# Fitting a nanobody to a CopC domain

A phenylalanine in a loop is the most distinctive residue of this site on the target, a CopC domain-containing protein. Valines, histidines and a threonine lie nearby.

Target sequence: MKHASLLIAATGLASFLVSTQAFAHAFLNHAEPGVGTIVNASPPELQLTFTEDIVAAFSGASAVTAGGAPVPTGKAVVGPANTLHLRLAHALKPGTYVVSWHVVSVDTHHTQGTYKFTIAP

Starting nanobody (VHH) binder: QLQLVESGGGLVQAGGSLRLSCTASGSTAIMGWFRQGPGKEREFVAYISTSDGSTYYADSVKGRFTISRDNAKNTLYLQMNSLKSEDTAVYYCAALVRIGGRRDTVWGKGTRVTVSS

Folding the sequences together gives this model.
Amino acid sequence: MKHASLLIAATGLASFLVSTQAFAHAFLNHAEPGVGTIVNASPPELQLTFTEDIVAAFSGASAVTAGGAPVPTGKAVVGPANTLHLRLAHALKPGTYVVSWHVVSVDTHHTQGTYKFTIAP
Amino acid sequence: QLQLVESGGGLVQAGGSLRLSCTASGSTAIMGWFRQGPGKEREFVAYISTSDGSTYYADSVKGRFTISRDNAKNTLYLQMNSLKSEDTAVYYCAALVRIGGRRDTVWGKGTRVTVSS
């Protein structure tokens, strides 16, 4: 009676759910202004939010006009919530803009991409 | 404890070329070059993934600079062509290391490049 009754029940019912999140490359989750959107006014900065933590030293973004002219900006800064902040030197004129980004995730993978947004007349 | 040792800096005439080297004492995931010009903040130049060899360049150097790596020698290179006075800076090697769940950026001491007119 002392040997068998308590040991069998404990091991057979314990299922440990161990969730390991398989981290992939960091991808653009959303942006402000949003990807492919039309907005009525120039923002003070562009914000790019990523799916993973990013390494500030190896990550950045830039913008050009539809004609390829550079948009003057400050240095991209990594803030909370995996967000790059790209401060605009001047309010954007109406038109379509192309944003290029490159990031290195904390899992050490490089990704890059582009997107557009439009300032309405 | 990763160590990065840069070499190859020097004085060069505008329009000339230099090749920078950086030898790593251990394993890295990403390696890159950064630079700091007089009175300026340190800025990104280029990086290369050590696993798949993918590269990324700052717009200011694209088409003039080439980053490469010799995996057998654990050595990063920056071939700098068509040098301009604006390229005058201390050039730093940097590496991203991954140790278990940790990540660190390790910096070299730098090598000076001066481009004269």
């Amino acid at each position: 009676m002392k040997h068998a009754s308590l040991l069998i029940a404990a091991t057979g019912l314990a299922s440990f759910l161990v969730s390991t999140q398989a981290f992939a490359h960091a991808f653009l989750n959303h942006a402000e202004p949003g990807v492919g959107t039309i907005v009525n006014a120039s923002p003070p900065e562009l914000q790019l939010t990523f799916t993973e933590d990013i390494v500030a030293a190896f990550s950045g973004a830039s913008a050009v006009t539809a004609g390829g002219a550079p948009v003057p900006t400050g240095k991209a800064v990594v803030g909370p919530a995996n967000t790059l902040h790209l401060r605009l030197a001047h309010a954007l004129k109406p038109g379509t803009y192309v944003v290029s980004w490159h990031v290195v995730s904390v899992d050490t993978h490089h990704t890059q991409g582009t997107y557009k947004f439009t300032i309405a007349p | 404890q990763l160590q990065l040792v840069e070499s190859g800096g020097g004085l060069v005439q505008a329009g000339g070329s230099l090749r920078l080297s950086c030898t790593a004492s251990g394993s890295t995931a990403i390696m890159g070059w950064f630079r700091q010009g007089p009175g300026k903040e340190r800025e990104f130049v280029a990086y290369i993934s050590t696993s798949d060899g993918s590269t990324y360049y700052a717009d200011s150097v694209k088409g003039r600079f080439t980053i490469s790596r010799d995996n057998a020698k654990n050595t990063l290179y920056l071939q700098m062509n068509s040098l301009k006075s604006e390229d005058t800076a201390v050039y730093y090697c940097a590496a991203l290391v991954r140790i278990g769940g940790r990540r660190d950026t390790v910096w070299g001491k730098g090598t000076r490049v001066t481009v004269s007119s």

Numbering runs sequentially along each chain, without an antibody scheme. At the start, binder Ile30, Phe34, Tyr47 and Leu96 meet that phenylalanine, target Phe58. All structures and mutation effects here are inferred by computation rather than measured. Each candidate is made from the running best and compared with it.

## Candidate 1

Is R103K expected to enhance or reduce affinity?

Prediction: Neither. Like the arginine, binder Lys103 rests against target Val106, so the two long, positive side chains seem interchangeable. Binder Ile30 also reaches target Thr108, without evident benefit. The starting design remains the running best.

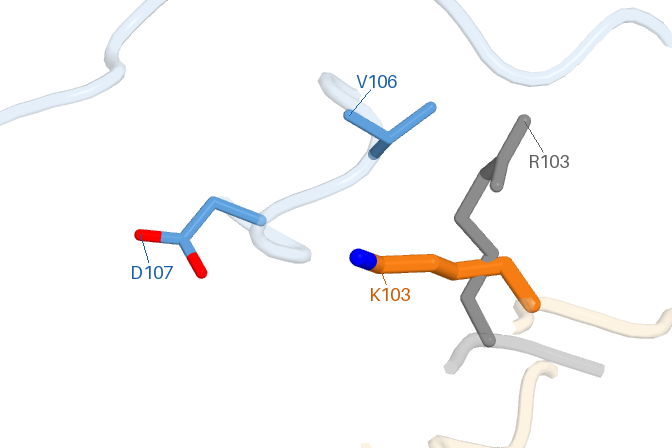
R103K is shown with target Val106 and Asp107, the old side chain in gray, the new in orange and target residues in blue. Here and below, any dashes link polar atoms that lie close in one sampled model; the description keeps to bonds found in a majority of the models.

## Candidate 2

Do A95I and R103F improve complementarity with the target?

Prediction: No, modelled binding is about the same. Binder position 95 still only grazes target Phe58, and Phe103 keeps the contact with target Val106. Binder Ser54 gains a hydrogen bond to target His110, while Tyr47 loses its bonds to target His102 and His110, so gains and losses may cancel. Neither mutation is kept.

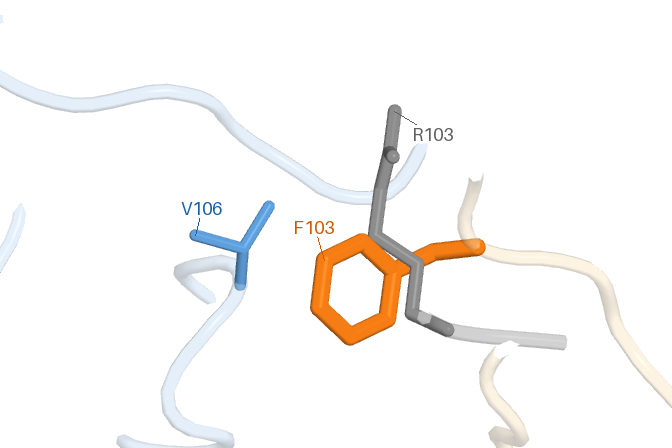
R103F is shown with target Val106, the old binder laid onto the new pose.

## Candidate 3

Does T105K favour or disfavour binding?

Prediction: It is expected to disfavour binding and is dropped. Binder Thr105 brushes target Val55 and Phe58, whereas the lysine lies against target Ala57. A charge is probably unwelcome beside this nonpolar patch.

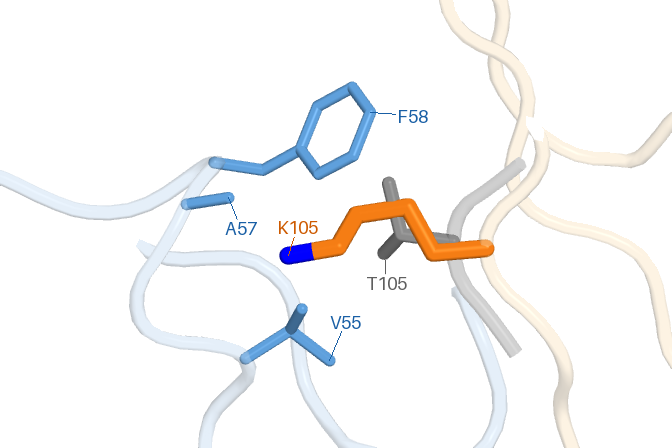
T105K is shown with target Val55, Ala57 and Phe58.

## Candidate 4

Is R98K expected to raise or lower affinity?

Prediction: Neither, so the arginine stays. Binder Arg98 only skims target Asp107 and Thr108. Lysine keeps the charge and sits closer against that threonine, which apparently adds little.

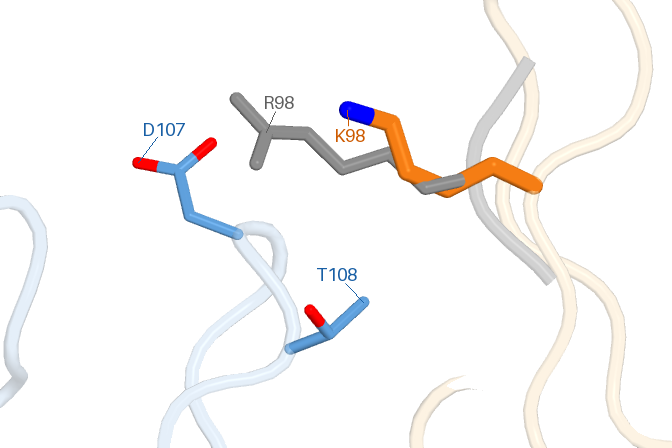
R98K is shown with target Asp107 and Thr108.

## Candidate 5

Does L96I improve the fit at the interface?

Prediction: No, computed binding is essentially unchanged, and the leucine stays. Binder Ile96 still meets target Val55 and Phe58 but gives up target Thr108. Binder Ile30 picks up that contact, perhaps compensating.

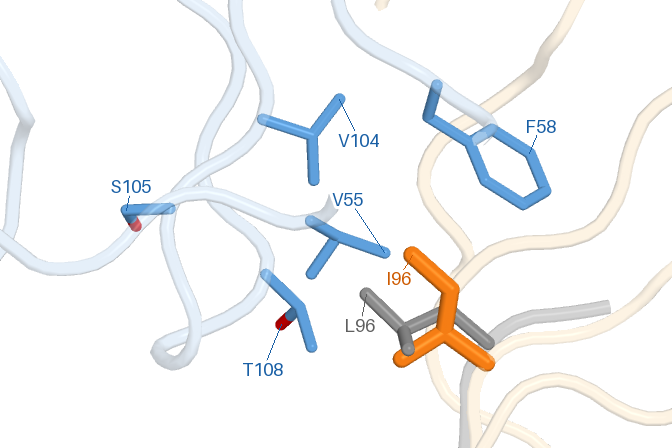
L96I is shown with target Val55, Phe58 and Thr108.

## Candidate 6

Do Y47K, A94Y and T105W favour or disfavour binding?

Prediction: They strongly disfavour modelled binding and are discarded. In the running best, binder Tyr47 touches target Phe58 and Val104 and hydrogen-bonds to His102 and His110, while binder Ala94 and Thr105 sit at the fringe of target Phe58. The variant cannot be placed reliably, so its contacts offer no explanation and no single mutation can be blamed.

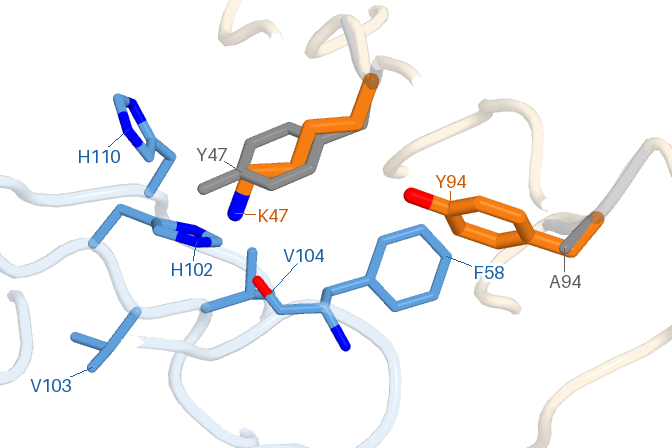
Y47K and A94Y are laid onto the earlier design's pose beside target Phe58, His102 and His110.

## Candidate 7

Is Y56F expected to enhance or reduce affinity?

Prediction: Neither, and the tyrosine stays. Either ring at binder position 56 lies against target His102 and Gln112, suggesting that the hydroxyl contributes little. Binder Ile30 again reaches target Thr108.

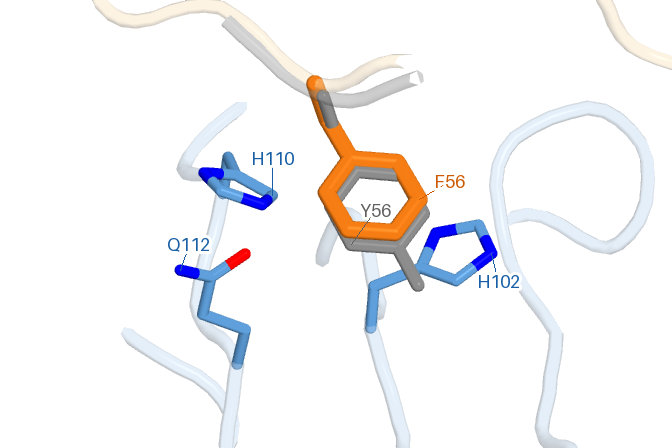
Y56F is shown with target His102, His110 and Gln112.

## Candidate 8

Do Y56N, A94M and A95W improve complementarity?

Prediction: No, computed binding is far worse, and none is kept. The binder loses the ring that meets target His102 and Gln112, and small alanines at the edge of target Phe58 become bulky. Lost contact or crowding within the nanobody could be responsible, but no dependable pose emerges to distinguish them.

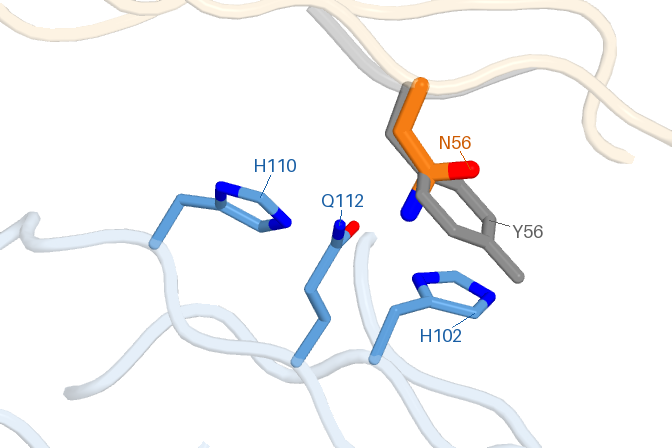
Y56N is laid onto the earlier design's pose beside target His102, His110 and Gln112.

## Candidate 9

Do A29D, R98N and R103W help or hinder binding?

Prediction: They are expected to hinder it greatly and are dropped. Beforehand, binder Ala29 touches target Thr108, Arg98 lies near target Asp107, and Arg103 meets target Val106. Removing positive charges and adding a negative one might repel that aspartate, but the variant's placement is too uncertain to tell.

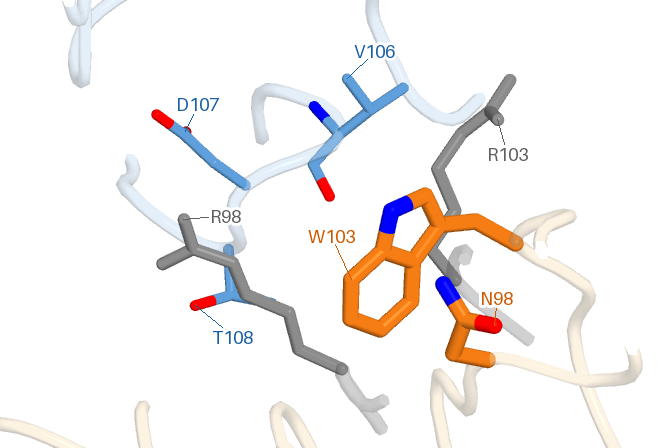
R103W and R98N are shown with target Val106, Asp107 and Thr108.

## Candidate 10

Is R103F alone expected to raise or lower affinity?

Prediction: Neither, so it is not kept. The binder's side chain moves from target Val106 to Thr108, apparently trading one contact for another of similar worth.

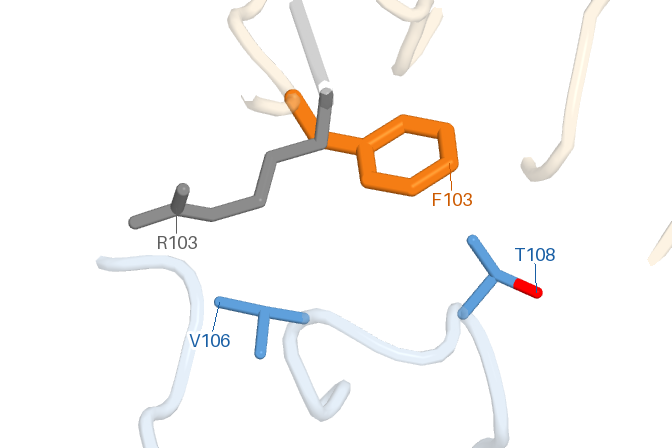
R103F is shown with target Val106 and Thr108.

## Candidate 11

Does R103P improve the fit with the target?

Prediction: Yes, modelled binding improves, and this becomes the running best. Binder Pro103 keeps the contact with target Val106 and also reaches target Val55. Its compact, nonpolar ring suits valines and restricts the backbone. Since lysine and phenylalanine bring no gain here, the benefit may come from shaping the binder's loop more than from simply removing a charge.

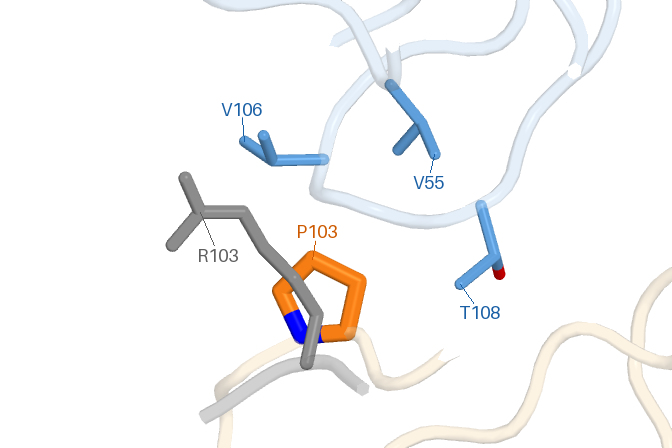
R103P is shown with target Val55, Val106 and Thr108.

## Candidate 12

Does L96W favour or disfavour binding?

Prediction: It disfavours computed binding and is dropped. Binder Trp96 retains target Val55, Phe58 and Thr108, adds Val104 and Val106, and hydrogen-bonds to the target backbone at Ser105 and Val106. However, binder Pro103 loses target Val106. The large ring may displace its neighbour, so a wider reach need not mean a better fit.

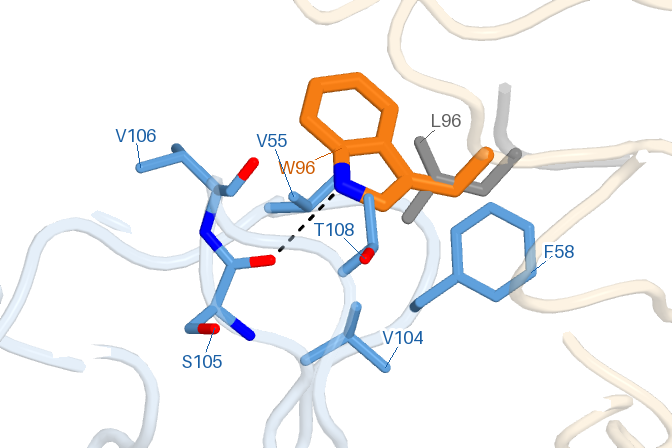
L96W is shown with target Val55, Phe58, Ser105 and Val106.

## Candidate 13

Is G100R expected to enhance or reduce affinity?

Prediction: Neither, and the glycine stays. Binder position 100 makes no lasting contact with the target in either form, which probably explains the indifference.

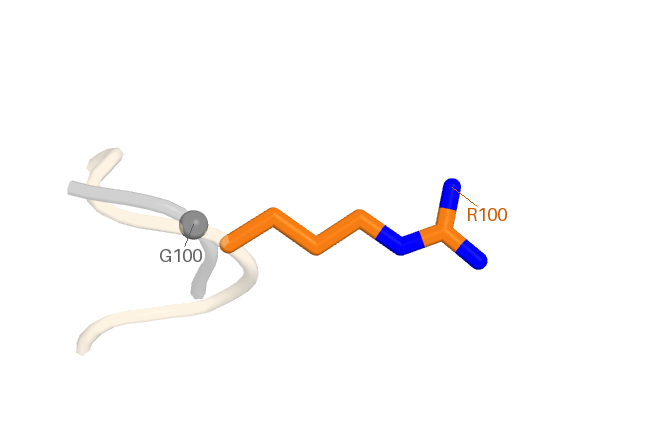
G100R is shown with no target residue close enough to draw.

## Candidate 14

Do I30L, Y47K and L96I improve complementarity?

Prediction: Yes, computed binding improves, and all three join Pro103 in the running best. Binder Lys47 preserves the tyrosine's contacts, including the hydrogen bond to target His102. It also lies along that histidine and bonds to the backbone of target Phe58. On the binder, Leu30 additionally reaches target His110, Ile96 target Val104, and Ala94 target Phe58. This comparison alone cannot divide the credit.

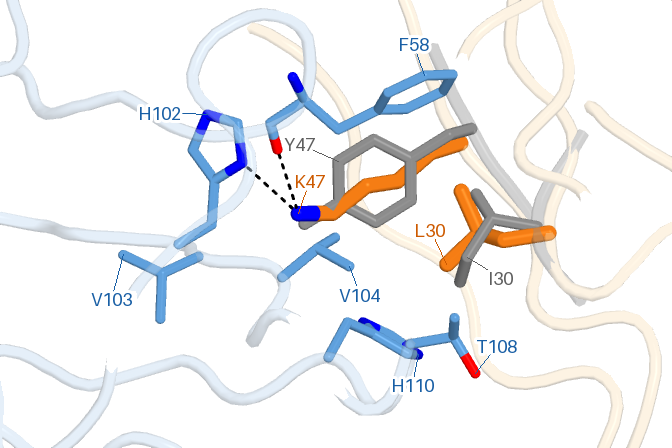
Y47K and I30L are shown with target Phe58, His102, Val104 and His110.

## Candidate 15

Do L30I and I96L favour or disfavour binding?

Prediction: They favour modelled binding, giving a new running best. The restored binder Ile30 and Leu96 give up target His110 and Val104, respectively. Binder Arg98 shifts its hydrogen bond from the backbone of target Asp107 to that of Val106, binder Thr105 replaces Ala94 against target Phe58, and binder Arg42 loses a backbone bond to target Lys75. These mixed changes do not clearly explain the gain.

This design differs from candidate 11 only by Y47K, which isolates that mutation as beneficial. Lysine's flexible chain probably preserves nonpolar contact while its amine reaches the target backbone. The setback in candidate 6 therefore likely involves A94Y, T105W or their combination with it.

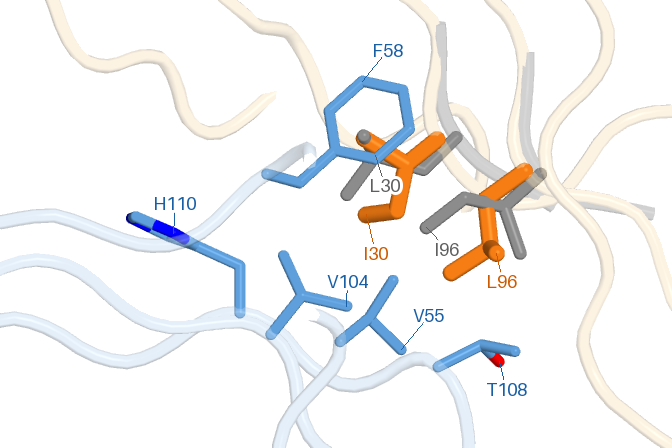
I96L and L30I are shown with target Val55, Phe58, Val104 and His110.

## Candidate 16

Are M31N and Y56A expected to raise or lower affinity?

Prediction: They are expected to lower it sharply and are discarded. Binder Ala56 still touches target His102 but no longer reaches Gln112, while binder position 31 stays marginal to target Phe58. Losing the ring may matter, as may disturbing the nanobody's interior with asparagine, but the effects are not separated.

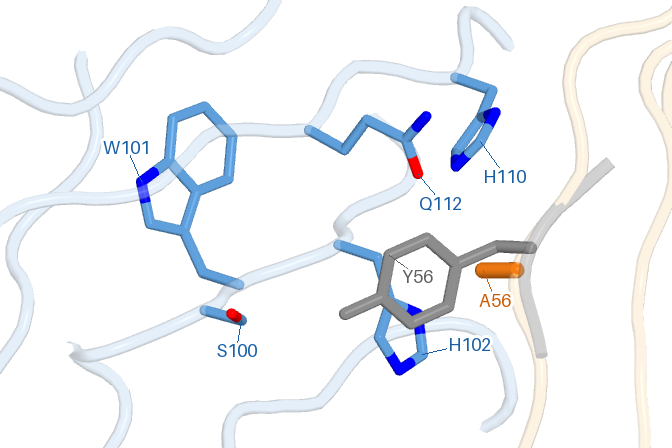
Y56A is shown with target His102, His110 and Gln112.

## Candidate 17

Do K47Y, S49I and P103W improve the fit at the interface?

Prediction: No, modelled binding is much worse, and none is kept. Binder Tyr47 lacks the lysine's hydrogen bonds to target Phe58, His102 and His110. Binder Trp103 trades nonpolar contact with target Val106 for a bond to its backbone and moves against target Thr108. Binder Leu96 and Arg98 lose that threonine, and Arg98 also loses its backbone bond. Undoing both helpful mutations probably outweighs the new contact between binder Ile49 and target His110.

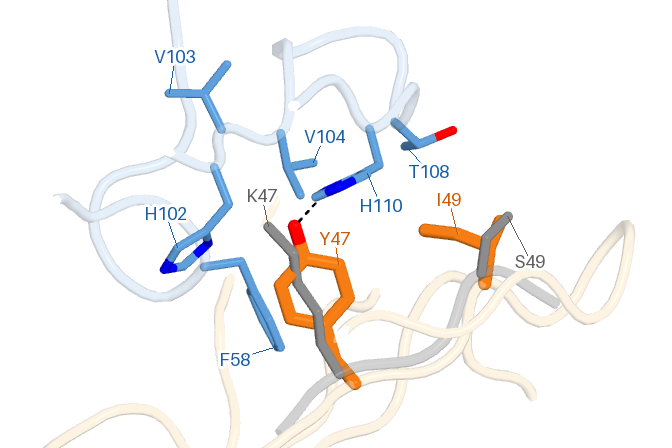
K47Y and S49I are shown with target Phe58, His102 and His110.

## Candidate 18

Do I30V and L96H help or hinder binding?

Prediction: They greatly hinder computed binding and are dropped. Both positions keep their target partners. Binder Arg98 gains a salt bridge to target Asp107 and Arg42 regains its bond to target Lys75, but binder Thr105 loses target Phe58. A shorter valine and a more polar histidine may cover that ring less well, though the contacts do not settle the cause.

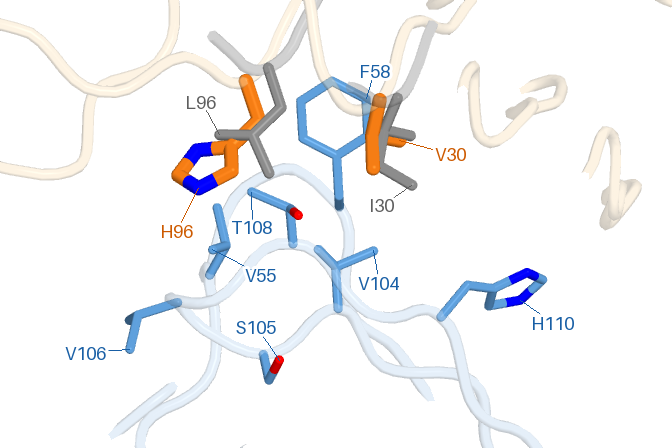
L96H and I30V are shown with target Val55, Phe58, Val104 and Thr108.

## Which design is best overall?

Candidate 15, carrying Y47K and R103P, is predicted to bind far better than the starting design, and its interface is modelled with confidence.

Final sequence: QLQLVESGGGLVQAGGSLRLSCTASGSTAIMGWFRQGPGKEREFVAKISTSDGSTYYADSVKGRFTISRDNAKNTLYLQMNSLKSEDTAVYYCAALVRIGGRPDTVWGKGTRVTVSS

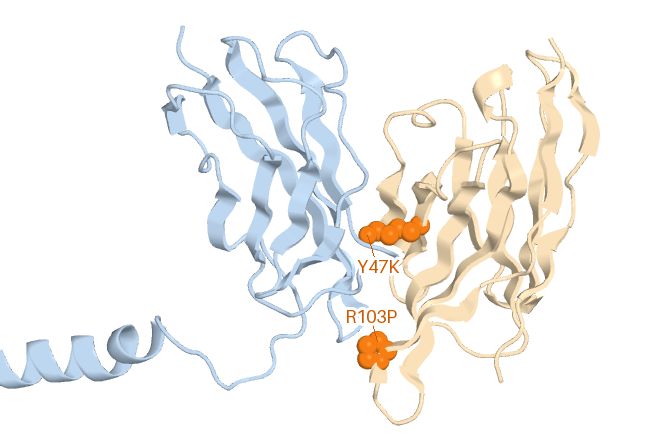
The whole final complex is shown with the target in pale blue, the binder in pale orange and the Y47K and R103P side chains as orange spheres.

## What does this target want from a binder?

The predictions favour a nonpolar surround for target Phe58, built from binder Ile30, Phe34 and Leu96, with the small Thr105 alongside. At binder position 47 they prefer lysine to tyrosine, with hydrogen bonds to the target's Phe58 backbone, His102 and His110. At binder position 103 they prefer proline, set against target Val106.

Binder Phe44 and Tyr56 supply rings against target His102, and phenylalanine also serves at position 56. Binder Ala29 and Arg98 meet target Thr108, while binder Asp59 hydrogen-bonds to target Ser62.

In the binder, the predictions argue against tryptophan at 96 and lysine at 105. Bulky residues at 94, loss of the ring at 56, histidine at 96 and tryptophan at 103 also merit caution, although each fares badly only in trials that include other mutations.